Biochemist: The target is the very short patch repair endonuclease of Vannielia litorea, and the binder is a 68-residue minibinder.

Target sequence: MDTRSPEQRRRIMQAVKSRNTRPEVLVRSLLHAQGYRFRLHRNDLPGKPDIVLPKYRKIILVHGCFWHAHGCAKGQPPKSRQDYWLPKLAANVRRDTAKTGQLEAMGWTVLVVWQCQTRDRAALAERLQQFVDES

Starting design: QSEAERLKKRLEDLKDEFDDTMERYWDFLEELAKKGKLSNIEKAYSDFQEKQLDILAPKMQKVEKRLQ

Computed backbone of the complex, before any changes:
Amino acid sequence: MDTRSPEQRRRIMQAVKSRNTRPEVLVRSLLHAQGYRFRLHRNDLPGKPDIVLPKYRKIILVHGCFWHAHGCAKGQPPKSRQDYWLPKLAANVRRDTAKTGQLEAMGWTVLVVWQCQTRDRAALAERLQQFVDES
Amino acid sequence: QSEAERLKKRLEDLKDEFDDTMERYWDFLEELAKKGKLSNIEKAYSDFQEKQLDILAPKMQKVEKRLQ
Repeated sequence: MDTRSPEQRRRIMQAVKSRNTRPEVLVRSLLHAQGYRFRLHRNDLPGKPDIVLPKYRKIILVHGCFWHAHGCAKGQPPKSRQDYWLPKLAANVRRDTAKTGQLEAMGWTVLVVWQCQTRDRAALAERLQQFVDES
Repeated sequence: QSEAERLKKRLEDLKDEFDDTMERYWDFLEELAKKGKLSNIEKAYSDFQEKQLDILAPKMQKVEKRLQ
């Protein structure tokens, strides 16, 4: 059931039309356009998550596909300098797993948004709204 | 502003530059997936982006060592 006003829908569509926006900025812009209140860069939480919605007890993590080793086309390790890259990226994956586990153990619900998932911005906007609105 | 804070800022700037270069490189890989190959000009530009990533990696490593 869509409970959003015509004004909210217009703001969401305007945010969806933004071009060349970094994934984390896009996610924040969509949440703001949807009328959600959130806080940034909470230093008191494991991993200093980018986006915290305290009212909903929810966290959104925005992961670059390369840096967090997603495994998609953008998430493949470089062919060169693998002695540098492979241990670095593996450590990032271990840290990501631990941070998400810690946040969930504290009672937070966590959504990971991957860089490659931000290309379809209308679908992203719907996914964010569904995540925040679910109990 | 402490040396550690300056080095962290330097590292963040290098990571941003790396991300920008990666985004341009992936744009060309998406074109390859659509049409099966890149033109000679597209290939040269893609190779240039890959070389820029190789230049950035040791710069980041140097800053990381200084932060340890």

How does the starting design sit?

Structural biologist: It lays two helices against the target. On the first, F18 and M22 meet an aromatic patch formed by target F66, W67 and W85, while acidic side chains pair with target R22, K74 and R119. The second runs past target S80, R81, Y84, W85 and K88. All the structures and effects we discuss are a structural model's predictions, plausible but untested by experiment.

Biochemist: The first round replaces a binder alanine, A57G. What happens?

Structural biologist: A57, on the second helix, rests against target Y84 and W85. Predicted binding is reduced, and the variant has no reliable placement. Glycine probably costs both a packing methyl group and some helix stability.

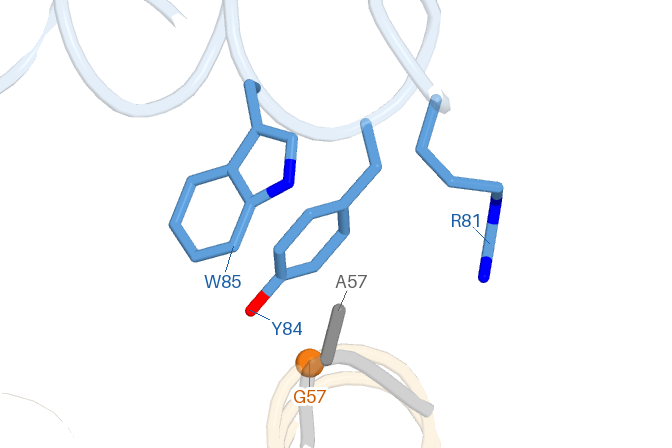
A57G near target R81, Y84 and W85, with the old side chain gray, the new one orange and target residues blue. These views use one predicted model apiece and draw its polar contacts as dashes; the text counts only contacts that most of the models share.

Biochemist: What about F18Y with E64V?

Structural biologist: F18 nestles among target F66, W67 and W85. E64 lies against target Y84, hydrogen bonds to it and forms a salt bridge with target K88. The pair comes out far behind in the prediction, with no settled pose. Burying a hydroxyl or losing the glutamate's bonds could each hurt.

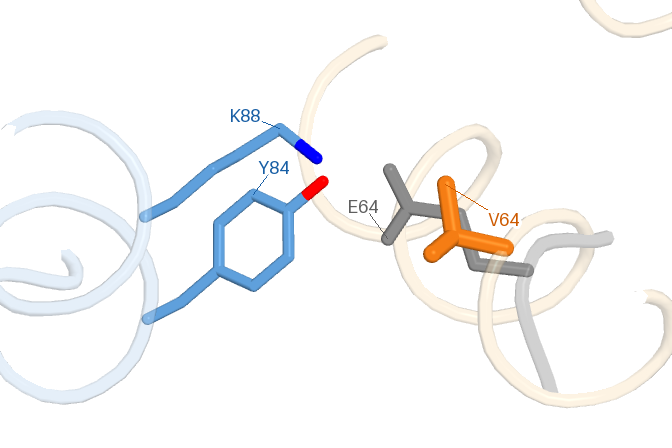
E64V laid onto the earlier pose, beside target Y84 and K88.

Biochemist: And E23D, on the first helix?

Structural biologist: E23 makes salt bridges with target K74 and R119 and a hydrogen bond to target Q115. The replacement is computed to be unfavorable and leaves the pose uncertain. Aspartate keeps the charge but is one carbon shorter, so reach may matter.

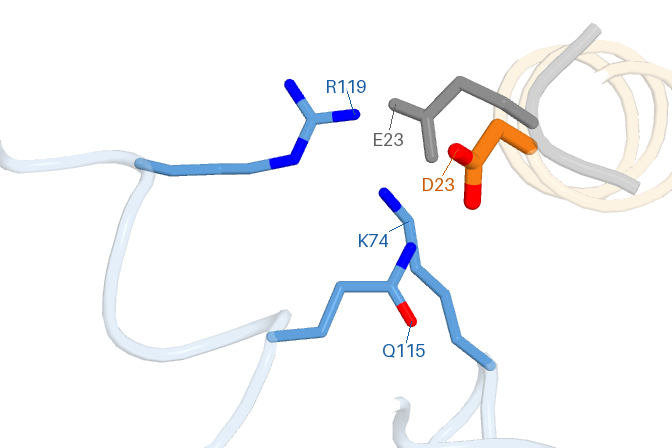
E23D laid onto the earlier pose, with target K74, Q115 and R119.

Biochemist: How does Q61N fare?

Structural biologist: Q61 leans on target Y84. Asparagine comes out behind in the prediction. Its contacts are unresolved, but the shorter amide may fall short of the ring.

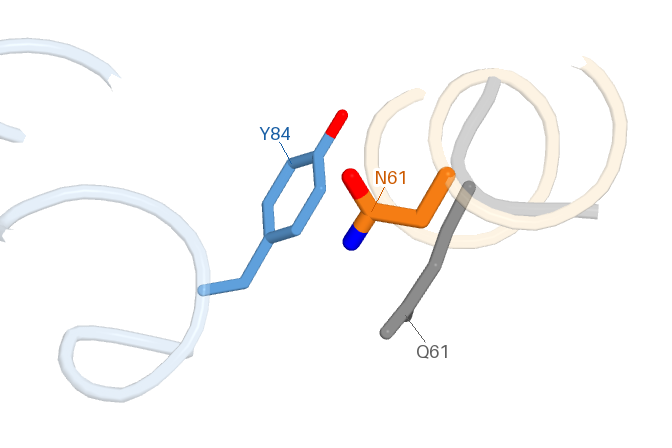
Q61N laid onto the earlier pose, beside target Y84.

Biochemist: What does P58I do?

Structural biologist: P58 sits within the second helix, touching target R81. Predicted binding is improved, and P58I enters the working design, the best version so far. Isoleucine touches the same arginine, so the likely gain is in the backbone, where proline cannot donate a helical hydrogen bond.

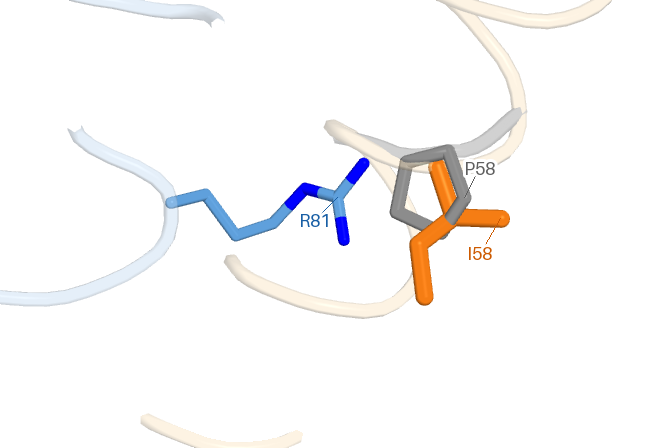
P58I beside target R81.

Biochemist: From there, what about S2T?

Structural biologist: S2 is in a loop at the binder's start, with no lasting target contact. Predicted binding is essentially unchanged, and serine stays. Threonine makes no lasting contact either, which probably explains it.

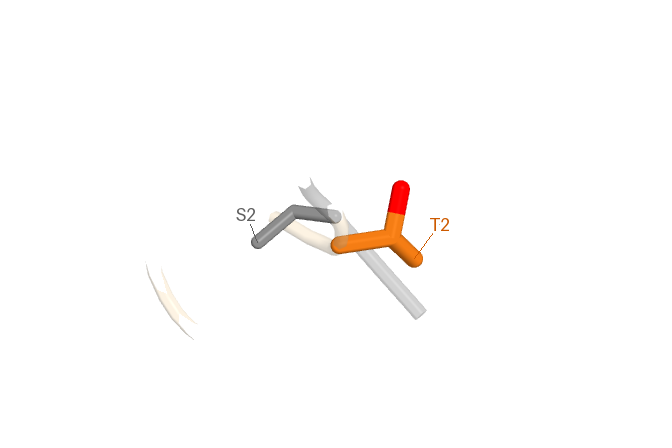
S2T, with the old binder laid onto the new pose and no target residue close enough to draw.

Biochemist: And E64L?

Structural biologist: This removes the glutamate that engages target Y84 and K88. It is computed to be strongly unfavorable, and no dependable pose emerges. Leucine could cover a ring, but offers neither hydrogen bond nor charge, which suggests those polar links matter.

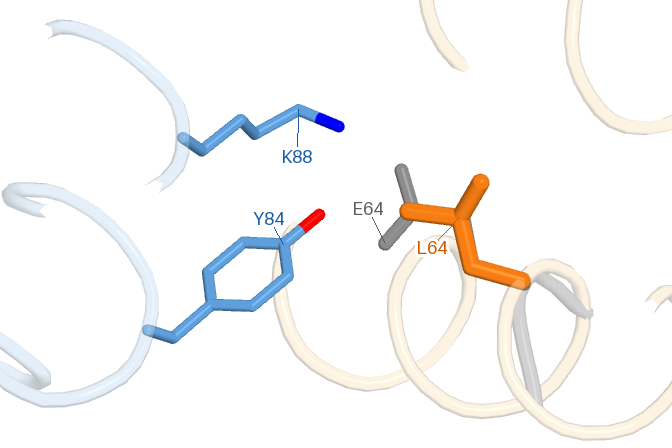
E64L laid onto the earlier pose, with target Y84 and K88.

Biochemist: What happens when E30Q accompanies Q61N?

Structural biologist: E30 pairs with target R119. In the working design, Q61 touches target Y84 and also hydrogen bonds to target R81. Predicted binding is greatly reduced, with the placement unclear. Q61N was unfavorable alone, but that was before P58I, so I can't apportion the loss.

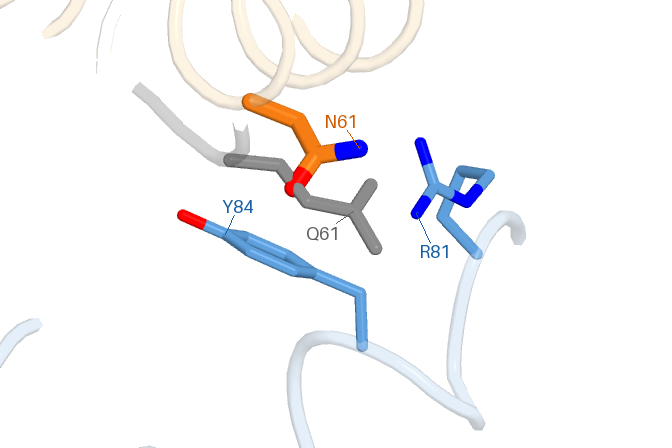
Q61N with target R81 and Y84.

Biochemist: How about E64M?

Structural biologist: Again the starting point is glutamate bonded to target Y84 and K88. Methionine comes out far behind in the prediction and can't be placed reliably. A long, flexible side chain apparently doesn't substitute for the carboxylate.

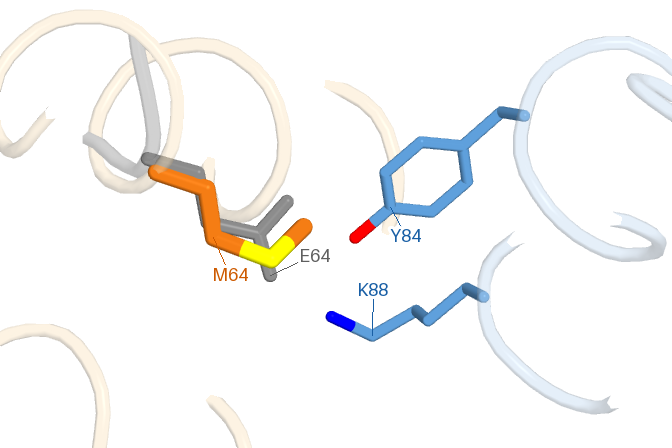
E64M laid onto the earlier pose, near target Y84 and K88.

Biochemist: And A57V?

Structural biologist: In the working design, A57 rests on target W85. Valine is computed to be unfavorable, with no clear pose. It branches right beside the backbone, which may suit this helix less well than alanine does.

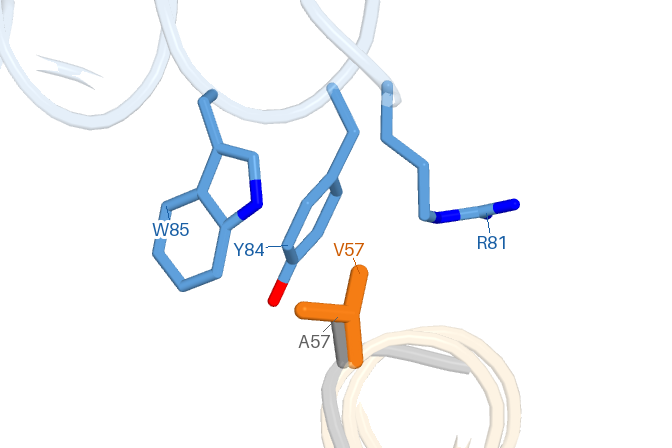
A57V laid onto the earlier pose, with target R81, Y84 and W85.

Biochemist: What about A57D at the same spot?

Structural biologist: That swaps the methyl against target W85 for a carboxylate. Predicted binding is sharply reduced, and the contacts can't be assigned. Aspartate forms helices poorly, and holding its charge close to a tryptophan is probably costly too.

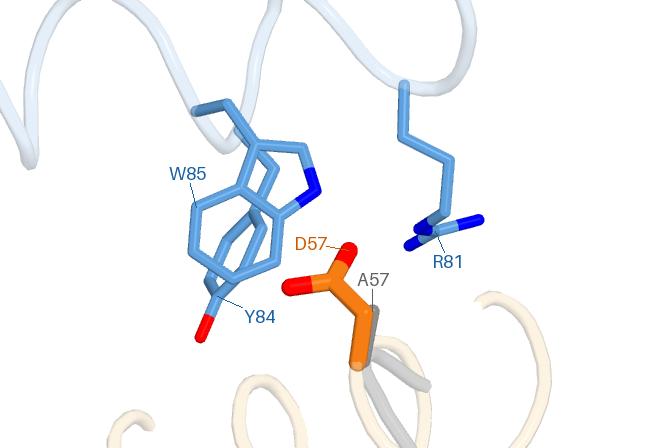
A57D laid onto the earlier pose, with target R81, Y84 and W85.

Biochemist: The next round combines D19F and W26Y. How does it go?

Structural biologist: D19 touches and hydrogen bonds to target W67, while W26 lies against target F66 and K74. Together the replacements are computed to be very unfavorable, with no trustworthy pose. Phenylalanine can't make that hydrogen bond and tyrosine offers a smaller ring, so either or both could be responsible.

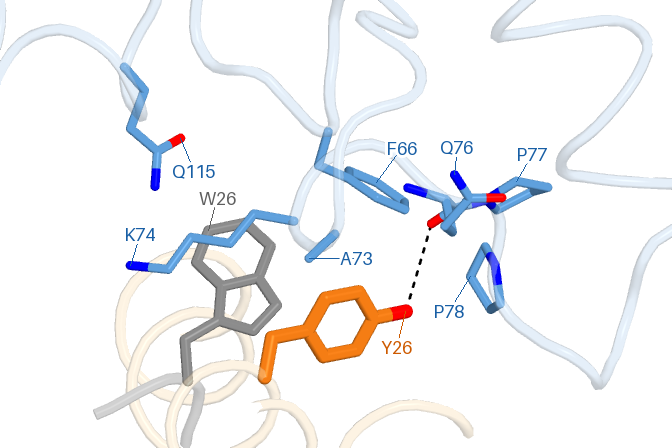
W26Y among target F66, A73, K74, Q76, P77, P78 and Q115.

Biochemist: What does E23Q do?

Structural biologist: E23 currently has a salt bridge with target K74 and a hydrogen bond to target Q115. Predicted binding is about the same, so glutamate stays. Glutamine loses the bridge but keeps the hydrogen bond. Set beside E23D, this suggests length matters more than charge here.

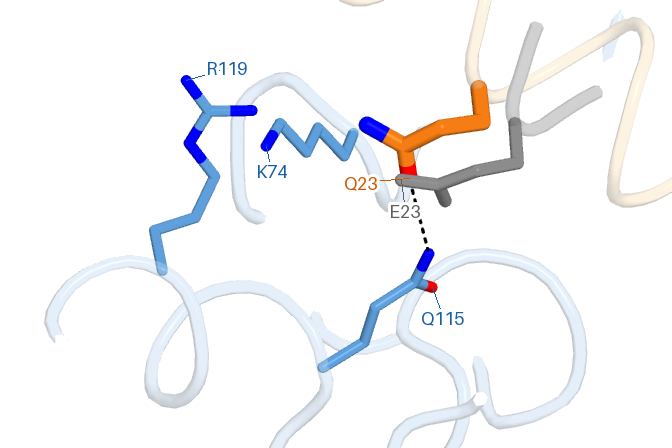
E23Q with target K74, Q115 and R119.

Biochemist: And D54Q, on the second helix?

Structural biologist: D54 hydrogen bonds to S80 in a target loop. Glutamine comes out behind in the prediction, its placement uncertain. A short, charged acceptor may fit that serine better than a longer, neutral amide.

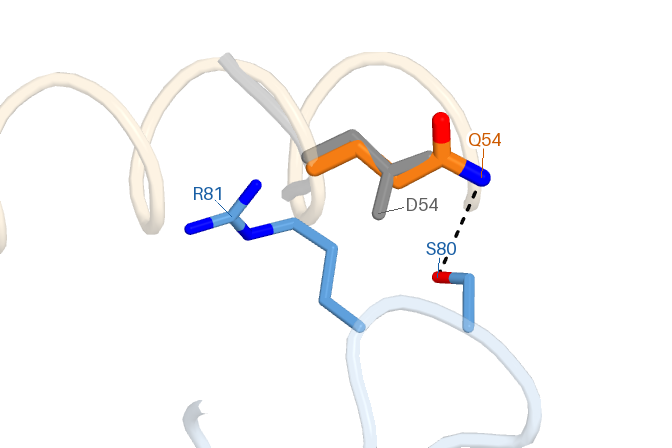
D54Q beside target S80 and R81.

Biochemist: How does A57R fare?

Structural biologist: It replaces the alanine against target W85. The prediction comes out roughly level, and alanine stays. Arginine contacts target R81, Y84 and W85, but brings its positive charge near that of R81. Binder D27 and E50 gain contacts while D19, E30 and D54 lose some, so the effects may cancel. Evidently a long, helix-friendly side chain can fit.

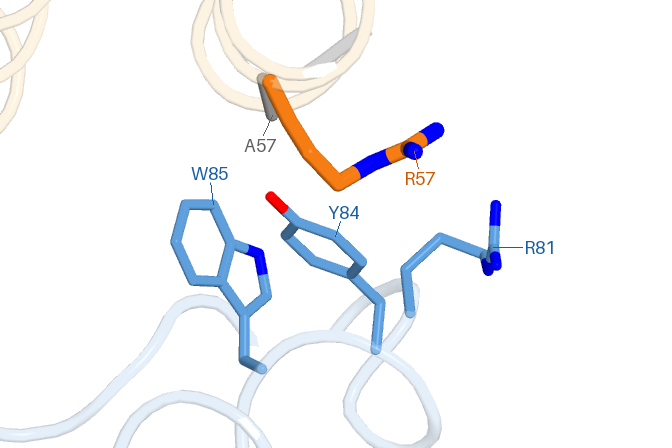
A57R with target R81, Y84 and W85.

Biochemist: What about L53R, a helical turn away?

Structural biologist: L53 has no persistent contact with the target. The replacement comes out far ahead in the prediction and joins the working design. R53 reaches target P78. On the first helix, D27 and E30 gain salt bridges with target K74, and E31 with target R119, though D19 loses its packing against target W67. The longer side chain probably spans a gap to the loop and helps seat both helices.

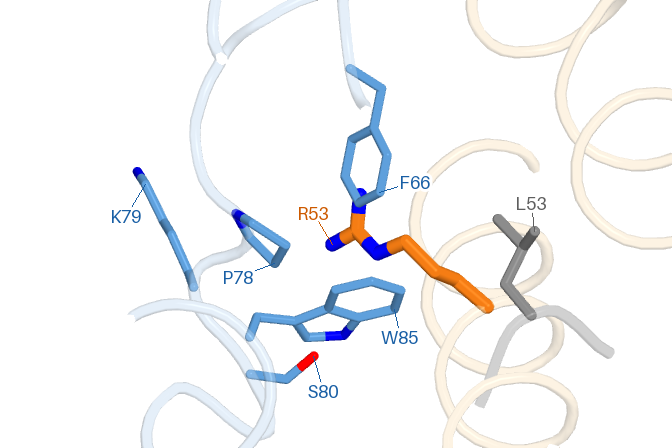
L53R among target F66, P78, K79, S80 and W85.

Biochemist: And E30M together with D47K?

Structural biologist: E30 lies against target K74 and forms salt bridges with it and target R119. D47, on the second helix, has no stable target partner. The pair is computed to be favorable, and both are carried forward.

The pose shifts, with M30 lying along target R119 and K47 still without a partner. Binder E23 gains bonds to target K74 and Q115, and D16 settles against target R22. Meanwhile F18 leaves target W85, W26 leaves target F66, and D27 loses its bridge to target K74. Methionine packing, altered overall charge or the shift could explain the gain, and neither replacement can be credited alone.

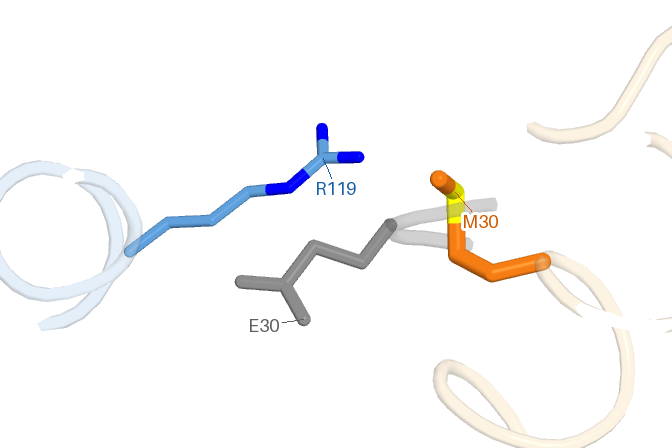
E30M beside target R119, with the old binder laid onto the new pose.

Biochemist: What happens with D27A and E64K?

Structural biologist: D27 only grazes target N20, while E64 still holds target Y84 and K88. Predicted binding is reduced. A27 has no regular contact, K64 loses the glutamate's links and sits near the positive target K88, and M30 comes off target R119. Repulsion is a plausible contributor, though D27A may share the cost.

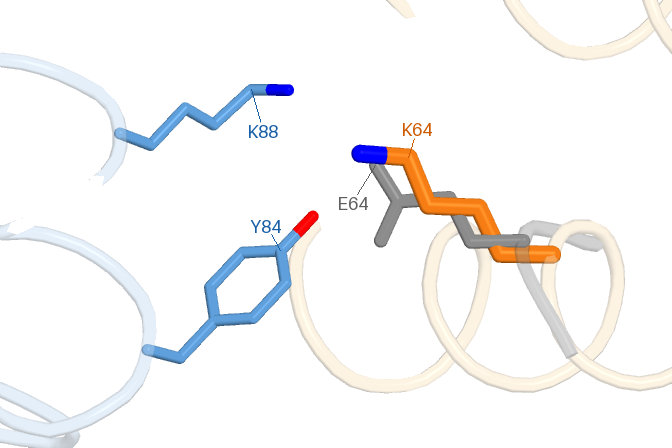
E64K with target Y84 and K88.

Biochemist: And F18L with E50L?

Structural biologist: F18 touches target F66 and W67. E50 lies along target P78 and K79, hydrogen bonding to the backbone of target K79 and S80 and to that serine's side chain. The pair comes out far behind in the prediction.

L18 keeps both aromatic partners and adds target W85, and binder M60 gains target W67. But L50 loses hold of the loop, binder E42 leaves target A73, and binder Y45 and Q49 lose contacts with target K74. That points toward E50L, although it isn't tested alone.

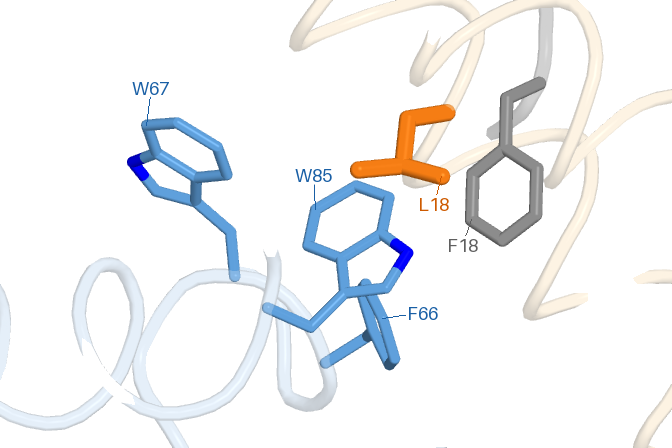
F18L among target F66, W67 and W85.

Biochemist: Which design is best overall?

Structural biologist: The one carrying P58I, L53R, E30M and D47K. Its predicted binding is greatly improved over the start, and its interface is modelled with confidence.

Final design: QSEAERLKKRLEDLKDEFDDTMERYWDFLMELAKKGKLSNIEKAYSKFQEKQRDILAIKMQKVEKRLQ

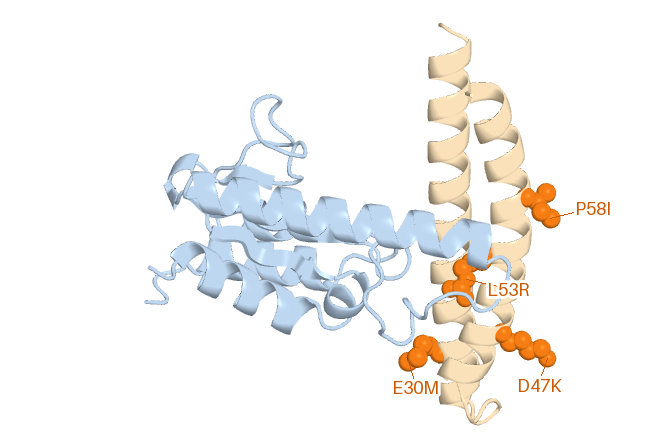
The whole final complex, with the target pale blue, the binder pale orange and side chains that differ from the start as orange spheres.

Biochemist: So what does this target want from a binder?

Structural biologist: The predictions favor nonpolar cover for the target's aromatic patch, here from binder F18, L56 and A57, surrounded by well-placed polar groups. On the second helix they favor arginine at 53, which in the final design touches target F66, P78 and W85 and bonds to the backbone of target Q76. They also favor hydrogen bond acceptors at 50 and 54 for the loop around target S80, glutamine at 61 against target Y84, and glutamate at 64 for target Y84 and K88.

On the first helix, position 23 seems to need the reach of glutamate or glutamine toward target Q115. D19 against target W67, W26 against target K74 and M30 against target R119 are supported only by paired replacements, as are F18 and E50.

The predictions argue against proline at 58, against glycine, valine or aspartate at 57, against shortening 23 or 61, against glutamine at 54, and strongly against a nonpolar side chain at 64.